Researcher: The target is the ubiquitin-like protein SMT3: MSDSEVNQEAKPEVKPEVKPETHINLKVSDGSSEIFFKIKKTTPLRRLMEAFAKRQGKEMDSLRFLYDGIRIQADQTPEDLDMEDNDIIEAHREQIGGATY

The starting design is an 82-residue minibinder: SFLRKILRRLRRSPMEFIKEGDHFRMVRILRRRYSDRELIEILEMMVEYAERRGVIFVGVESDEDLEEAILDLIREALRARQ

Predicted structure:
């Protein structure tokens, strides 16, 4: 018997004329691992930062996140920072106890 | 059912949601657009795509946001299969 049910391929009907994508992919890298996030452009980056920290088994306040070398504030959104699809966020350990002397 | 089977696979893959239960929300939302037969094919395609990359969804509290994120992922997965 032939596969006569091919009239509707497994293509979702995502219309090509649809407005700009509301979500982008961001890669977060700490130098040894990389995790991809799909995030709405208007969502505070706090959500991404918390998810990354949790995945790494760390507290969010133990990490700092950089975009283009500038520290991301948790209440900023991808739209605020004009991020584009597949942009990279760098995660670094927060420097604790900047002891003088 | 087949859908529950696929959902169990999704829970074991690197394709993750921020909140537990978002997998079930995804299926409920997509059933409004697709038959169960179509949805099984779509979920399988998404899992194959996610196995290569790992995807974590953020900011999908509303059903509209989750639907938009999933449709975008489906489009990405379709492009990757070519």
């Amino acid at each position: 018997m032939s596969d006569s049910e091919v009239n509707q391929e497994a293509k979702p009907e995502v219309k090509p004329e649809v407005k700009p994508e509301t979500h982008i992919n961001l890669k977060v890298s700490d130098g040894s691992s990389e995790i991809f996030f799909k995030i709405k452009k208007t969502t505070p980056l706090r959500r991404l930062m918390e998810a990354f920290a949790k995945r790494q088994g760390k507290e969010m306040d133990s990490l700092r996140f950089l975009y283009d070398g500038i520290r991301i504030q948790a209440d900023q959104t991808p739209e605020d920072l004009d991020m584009e699809d597949n942009d990279i966020i760098e995660a670094h350990r927060e420097q604790i106890g900047g002891a003088t002397y | 059912s087949f859908l529950r089977k696929i959902l169990r696979r999704l829970r074991r893959s690197p394709m993750e949601f921020i909140k537990e239960g978002d997998h079930f929300r995804m299926v409920r939302i997509l059933r409004r657009r697709y038959s169960d037969r179509e949805l099984i094919e779509i979920l399988e395609m998404m899992v194959e795509y996610a196995e290569r990359r790992g995807v974590i969804f953020v900011g999908v509290e509303s059903d509209e946001d989750l639907e938009e994120a999933i449709l975008d992922l489906i489009r990405e997965a379709l492009r990757a299969r070519q």

Where do they meet?

Modeller: All structures and binding effects here are computed, not measured. The binder's second strand pairs with the target strand carrying Phe36 and Lys38. Its fourth helix lies by target His23, Lys38 and Lys40, while acidic side chains elsewhere reach Arg47 and Arg55 on the target's helix.

Researcher: Would the I74V candidate outcompete the starting design?

Modeller: No, it is predicted to lose. Binder Ile74, in the fourth helix, has no stable target contact, yet valine leaves no reliable bound arrangement. The contacts don't explain why.

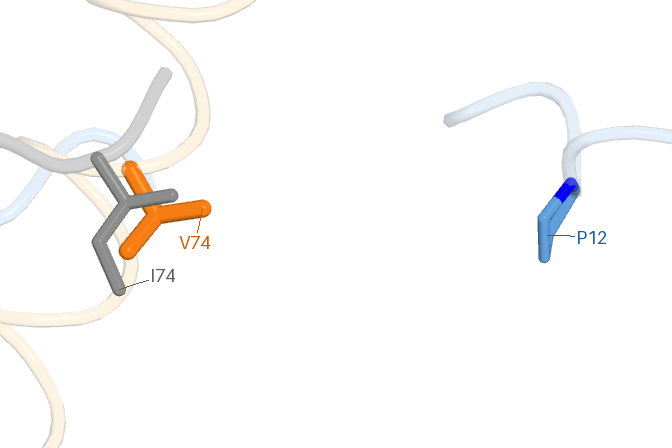
I74V near target Pro12, with the old side chain gray, the new one orange and target residues blue. Here and below, any dashes link polar atoms that lie close in one sampled model; only those that persist from model to model count as bonds in the text.

Researcher: Is E68M with D72E better, worse or the same?

Modeller: Worse, by prediction. Binder Glu68 hydrogen-bonds to target Thr22, and binder Asp72 forms a salt bridge with target Lys38. Methionine removes one acid and glutamate lengthens the other, but the candidate's placement is too uncertain to trace new contacts.

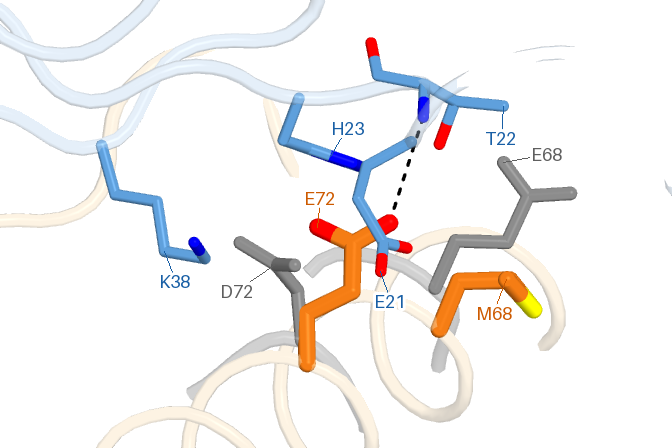
D72E and E68M with target Glu21, Thr22, His23 and Lys38.

Researcher: Would you expect I18E with V60F to loosen the hold?

Modeller: No, the predicted hold tightens, making this the current lead. Binder Val60 only grazes target His23, whereas phenylalanine in that loop packs against target His23, Lys38, Ile39 and Lys40. Binder Ile18 brushes target Ala51; its replacement finds no steady partner. The binder shifts, and its Glu16 loses a salt bridge to target Arg55. The ring's broader packing may help, though neither mutation is isolated.

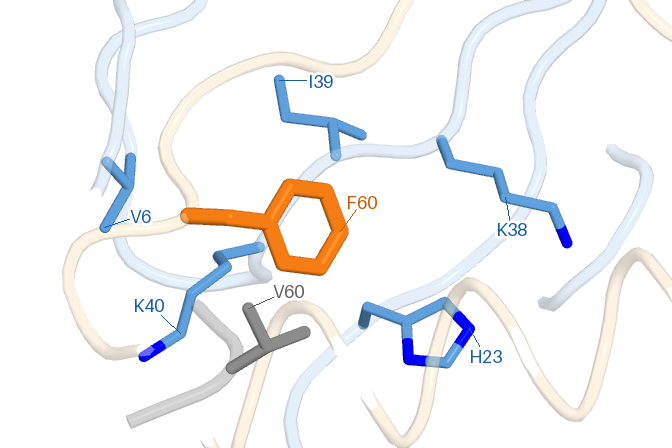
V60F with target His23, Lys38, Ile39 and Lys40, the old binder overlaid on the new pose.

Researcher: V58I with S62E: keep or toss?

Modeller: Either; predicted binding is about the same, so the lead stays. Isoleucine at binder position 58 preserves valine's backbone bonds and its packing against target Phe37, Ile39 and Arg47, as a similar branched side chain might. Binder Glu62 just reaches target Lys40, where serine has no lasting contact.

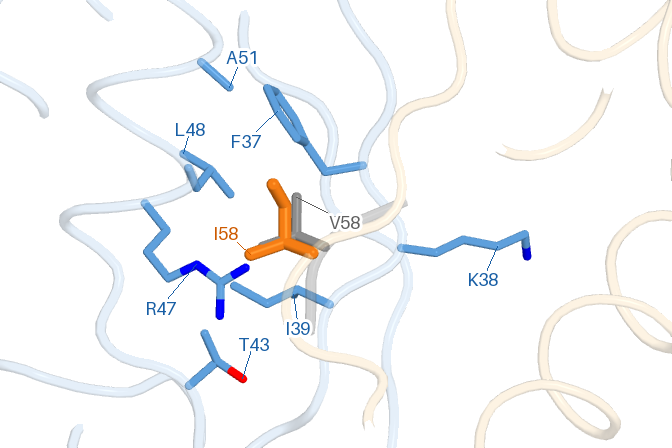
V58I with target Phe37, Ile39 and Arg47.

Researcher: Is F60E with A69T neutral?

Modeller: No, it is predicted to be very detrimental, with no dependable docking. Replacing binder Phe60 with an acid probably sacrifices the ring's packing, but threonine also adds bulk where binder Ala69 skims target His23 and Lys38.

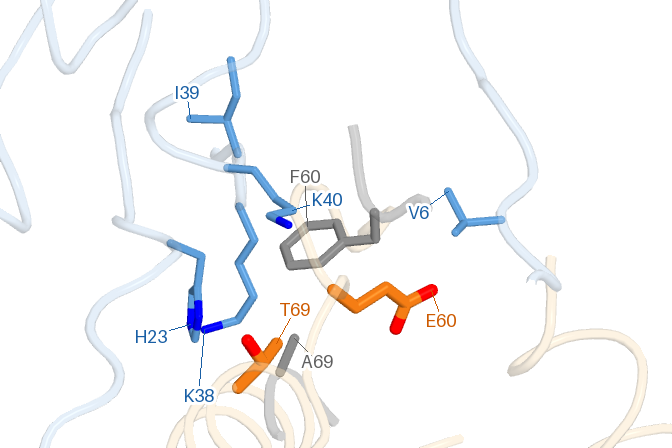
F60E and A69T overlaid on the earlier pose, with target His23, Lys38 and Lys40.

Researcher: How does S62Y with E76Q affect recognition?

Modeller: Predicted recognition suffers badly, and no clear complex emerges. Binder Ser62 has no regular partner, while binder Glu76 pairs with target Lys38. Neutral glutamine cannot keep that salt bridge, though the bulky tyrosine may also contribute.

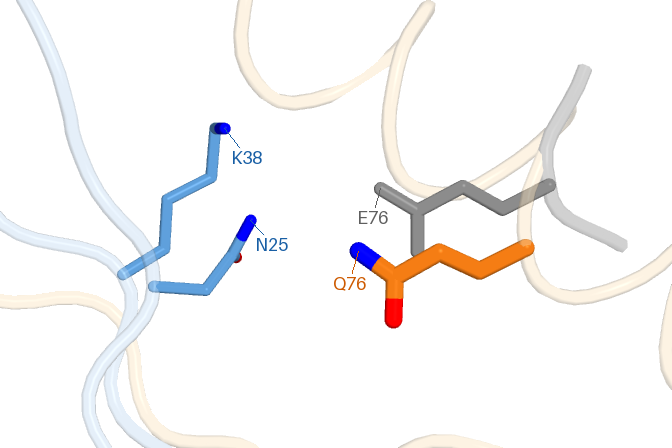
E76Q with target Asn25 and Lys38.

Researcher: Would L73H outcompete the current lead?

Modeller: Yes, by a wide predicted margin, and it becomes the lead. Both leucine and histidine rest against target Lys38 from the fourth helix. However, the binder shifts, so its Glu16 regains the salt bridge to target Arg55 and its Glu18 forms one with target Arg47. The benefit may come through that repositioning.

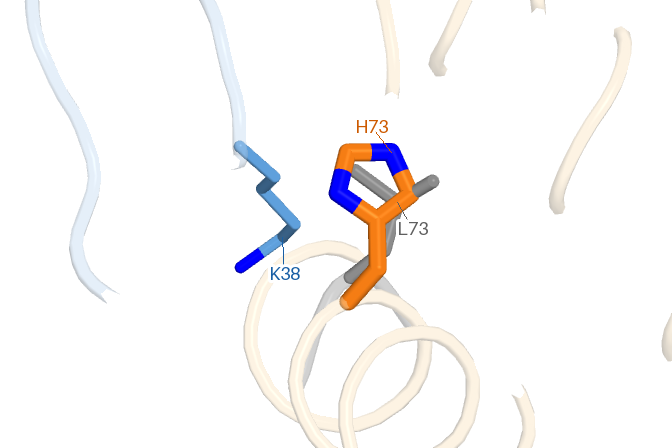
L73H with target Lys38.

Researcher: Is V55F with D72H better, worse or the same?

Modeller: Far worse, as modelled. Binder Val55 lies against target Phe37 and Lys38, while phenylalanine meets target Phe36 instead. At binder position 72, histidine trades the salt bridge with target Lys38 for a hydrogen bond and stops hydrogen-bonding to target His23. Either mutation could be responsible.

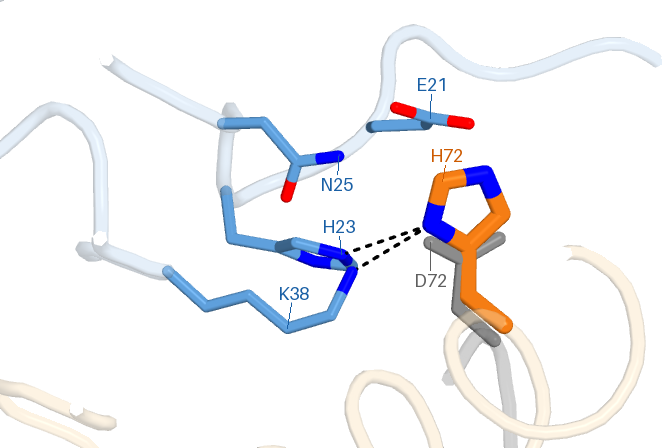
D72H with target His23 and Lys38.

Researcher: Would E18F with V58I loosen the hold?

Modeller: Yes, the predicted hold loosens greatly. Binder Ile58 adds target Leu48 to valine's contacts, but binder Phe18 gives up the salt bridge to target Arg47 without a replacement. V58I appears in an evenly matched candidate above, so suspicion falls on E18F.

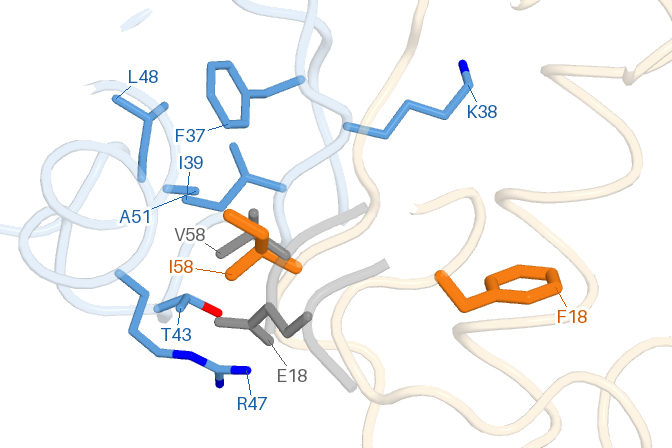
V58I and E18F with target Phe37, Ile39, Arg47 and Leu48.

Researcher: F57A with G59E: keep or toss?

Modeller: Toss; predicted binding worsens sharply, and the binder cannot be placed reliably. Alanine removes the ring that binder Phe57 lays against target Lys38. Glutamate may crowd the loop where binder Gly59 skirts target Lys40, Thr43 and Arg47.

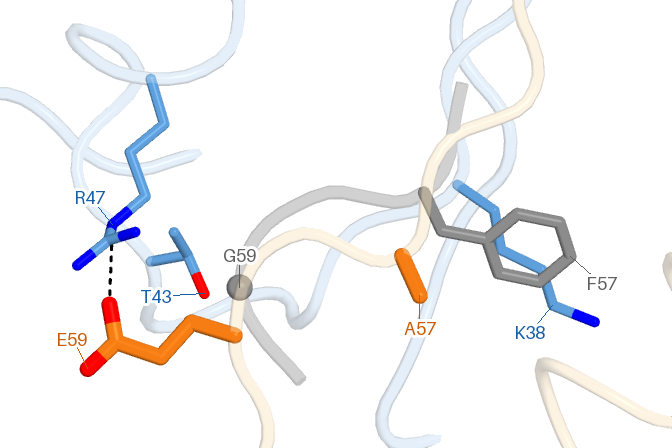
G59E and F57A with target Lys38, Thr43 and Arg47.

Researcher: Is I56V with F57L a neutral change?

Modeller: No, it is computed to be highly detrimental. Binder Val56 keeps isoleucine's backbone bonds but exchanges packing on target Ile35 for Arg55. Binder Leu57 still meets target Lys38, while binder Val58 loses its backbone bond to target Lys40. Smaller side chains may seat this strand less well.

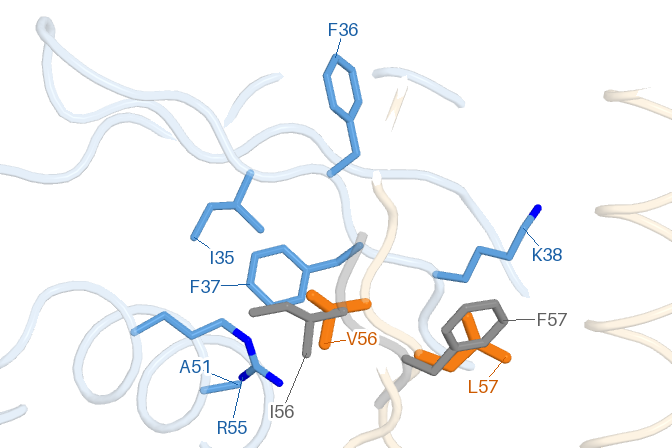
I56V and F57L with target Ile35, Phe37, Lys38 and Arg55.

Researcher: What does E68S with A69E do to recognition?

Modeller: It suffers greatly in the prediction. Binder Glu69 retains alanine's contact with target His23 and adds a salt bridge to target Lys38. But binder position 68 loses target Thr22, binder Asp72 loses target His23, and the backbone bond to target Lys40 goes. The added acid may unsettle its neighbours.

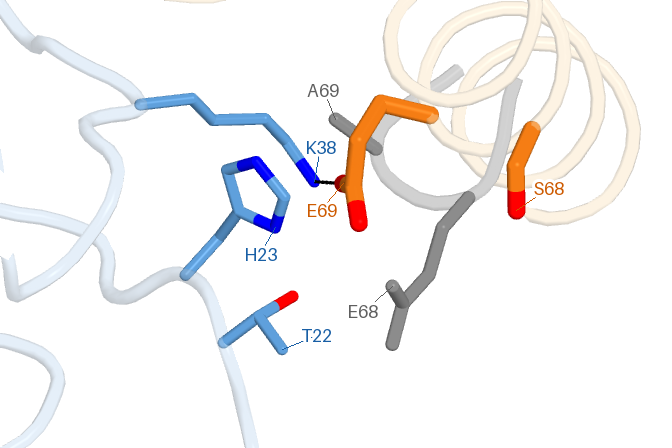
A69E and E68S with target Thr22, His23 and Lys38.

Researcher: Would E18F alone outcompete the current lead?

Modeller: No, it is expected to lose heavily. The salt bridge to target Arg47 disappears, the ring finds no stable contact, and hydrogen bonds to target Lys40 and Thr22 are lost elsewhere. This mutation suffices for a large drop, suggesting that the acid matters here.

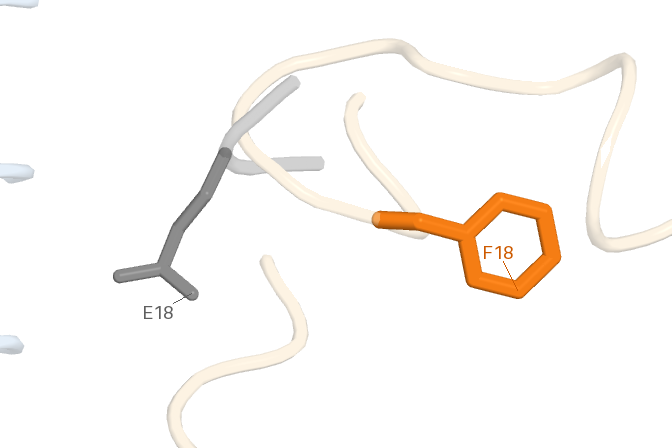
E18F, with the old binder overlaid on the new pose.

Researcher: Is E16L with E76L better, worse or the same?

Modeller: Much worse, by prediction. Binder position 16 loses its salt bridge to target Arg55, and position 76 loses its links to target Asn25 and Lys38, merely brushing the lysine. Binder Pro14 and Met15 now contact that arginine, apparently without making up for the missing charges.

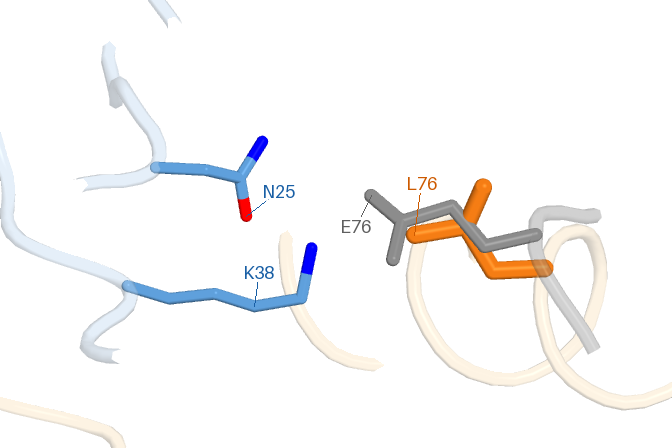
E76L with target Asn25 and Lys38.

Researcher: Would you expect G54P with E68A to loosen the hold?

Modeller: No, the modelled hold tightens, and both mutations join the lead. Binder Gly54 hardly meets target Phe36, whereas proline makes a backbone hydrogen bond with it, perhaps by stiffening the loop before the strand. Binder Ala68 forfeits the bond to target Thr22 but removes a negative charge near target Glu21. Binder Ile56 also gains target Ala51. The credit cannot be divided.

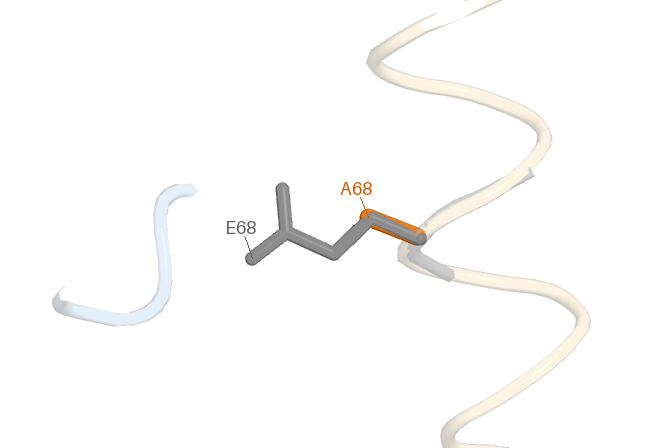
E68A, with the old binder superimposed on the new pose.

Researcher: E18F with D72E: keep or toss?

Modeller: Toss; computed binding is far worse. Binder Phe18 now lies against target Arg47, Glu50 and Ala51, but has no salt bridge. Binder Glu72 keeps aspartate's polar bonds while losing its packing against target His23. The ring again seems a poor substitute for charge, though both mutations may cost something.

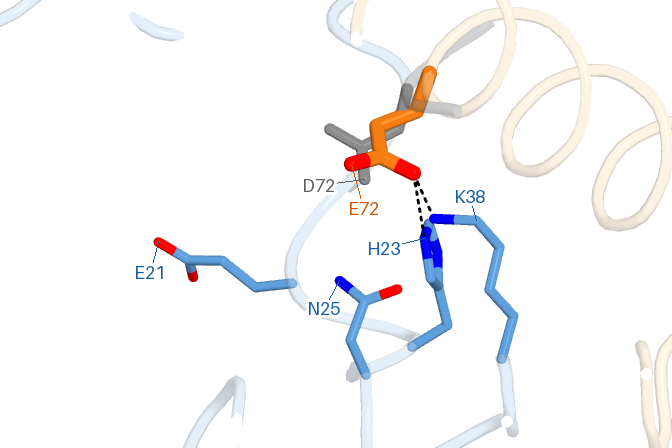
D72E with target Glu21, His23 and Lys38.

Researcher: Is I42F with I56L neutral?

Modeller: No, it is predicted to be detrimental. Binder Phe42, in the third helix, gains a contact with target Val14 that isoleucine lacks. Binder Leu56 keeps target Phe37 and Ala51 but loses Ile35, which valine also loses. Isoleucine's shape may suit that spot, although neither replacement appears alone.

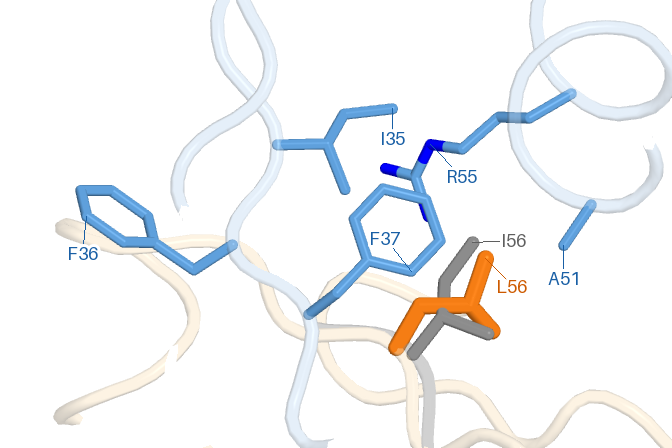
I56L with target Ile35, Phe37 and Ala51.

Researcher: How does R75E affect recognition?

Modeller: Predicted recognition looks essentially the same, so the lead keeps arginine. Binder Arg75 touches Val14 in a target loop, and glutamate has no persistent contact. That packing appears dispensable.

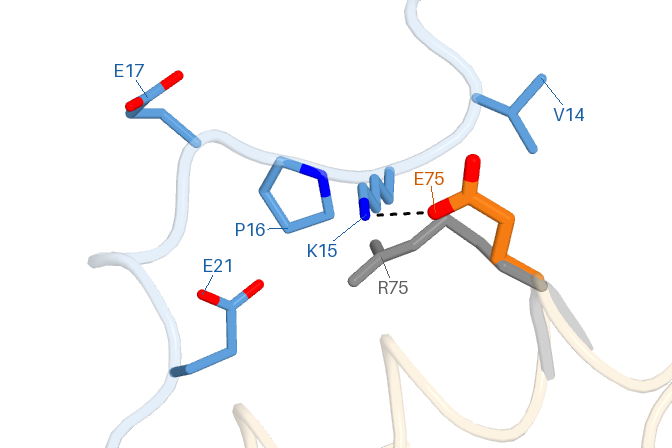
R75E with target Val14, Lys15, Glu17 and Glu21.

Researcher: Would G59W outcompete the current lead?

Modeller: No, it is predicted to fall far behind. Binder Gly59 lightly touches target Lys40, Thr43 and Arg47. Tryptophan packs against that arginine, while binder Glu18 stops doing so. The large ring may intrude where the loop needs to stay compact.

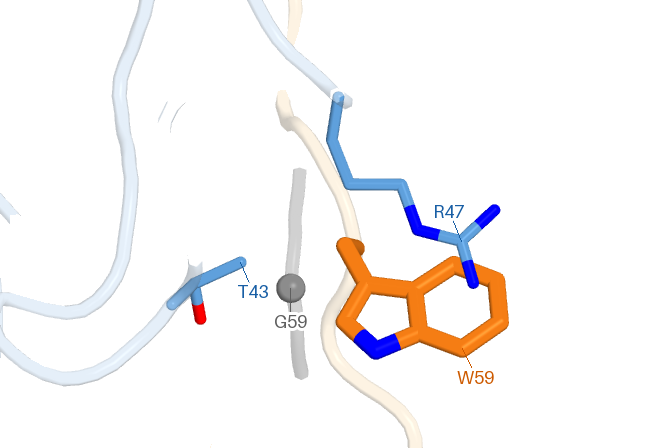
G59W with target Thr43 and Arg47.

Researcher: Which design ranks highest overall?

Modeller: The one carrying I18E, G54P, V60F, E68A and L73H, predicted to bind far better than the start, with a confidently modelled interface: SFLRKILRRLRRSPMEFEKEGDHFRMVRILRRRYSDRELIEILEMMVEYAERRPVIFVGFESDEDLEAAILDHIREALRARQ

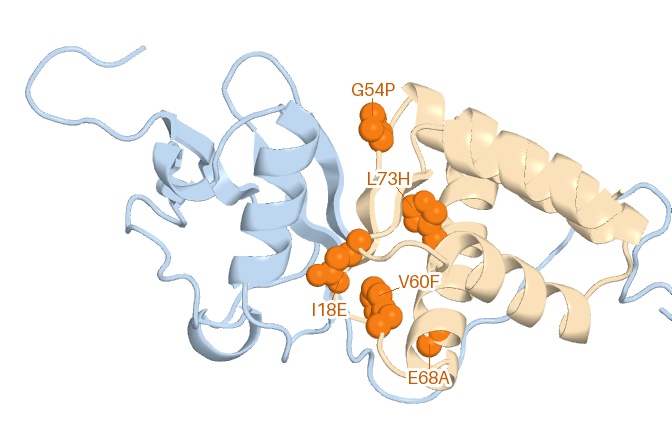
The final complex, with the target pale blue, the binder pale orange and side chains that differ from the start as orange spheres.

Researcher: What does this target want from a binder?

Modeller: The predictions favor a hydrophobic strand paired with the target's backbone at Phe36 and Lys38. Binder Ile56 covers target Ile35, Phe37 and Ala51, binder Phe57 rests on target Lys38, and a branched side chain at 58 meets target Phe37 and Ile39. Around that strand, they favor proline at 54, glycine at 59 and an aromatic ring at 60, although the evidence for 54 and 60 comes from paired mutations.

They also favor acids facing the target's positive charges: binder Glu16 at target Arg55, binder Glu18 at target Arg47, and binder Asp72 and Glu76 at target Lys38. The fourth helix does better with histidine at 73 and isoleucine at 74, and can do without an acid at 68.

They argue against swapping the salt-bridging acids for uncharged side chains, trimming the strand's hydrophobic residues or adding bulk at 59. Extra contact is not enough, since several candidates gain packing and still lose predicted binding.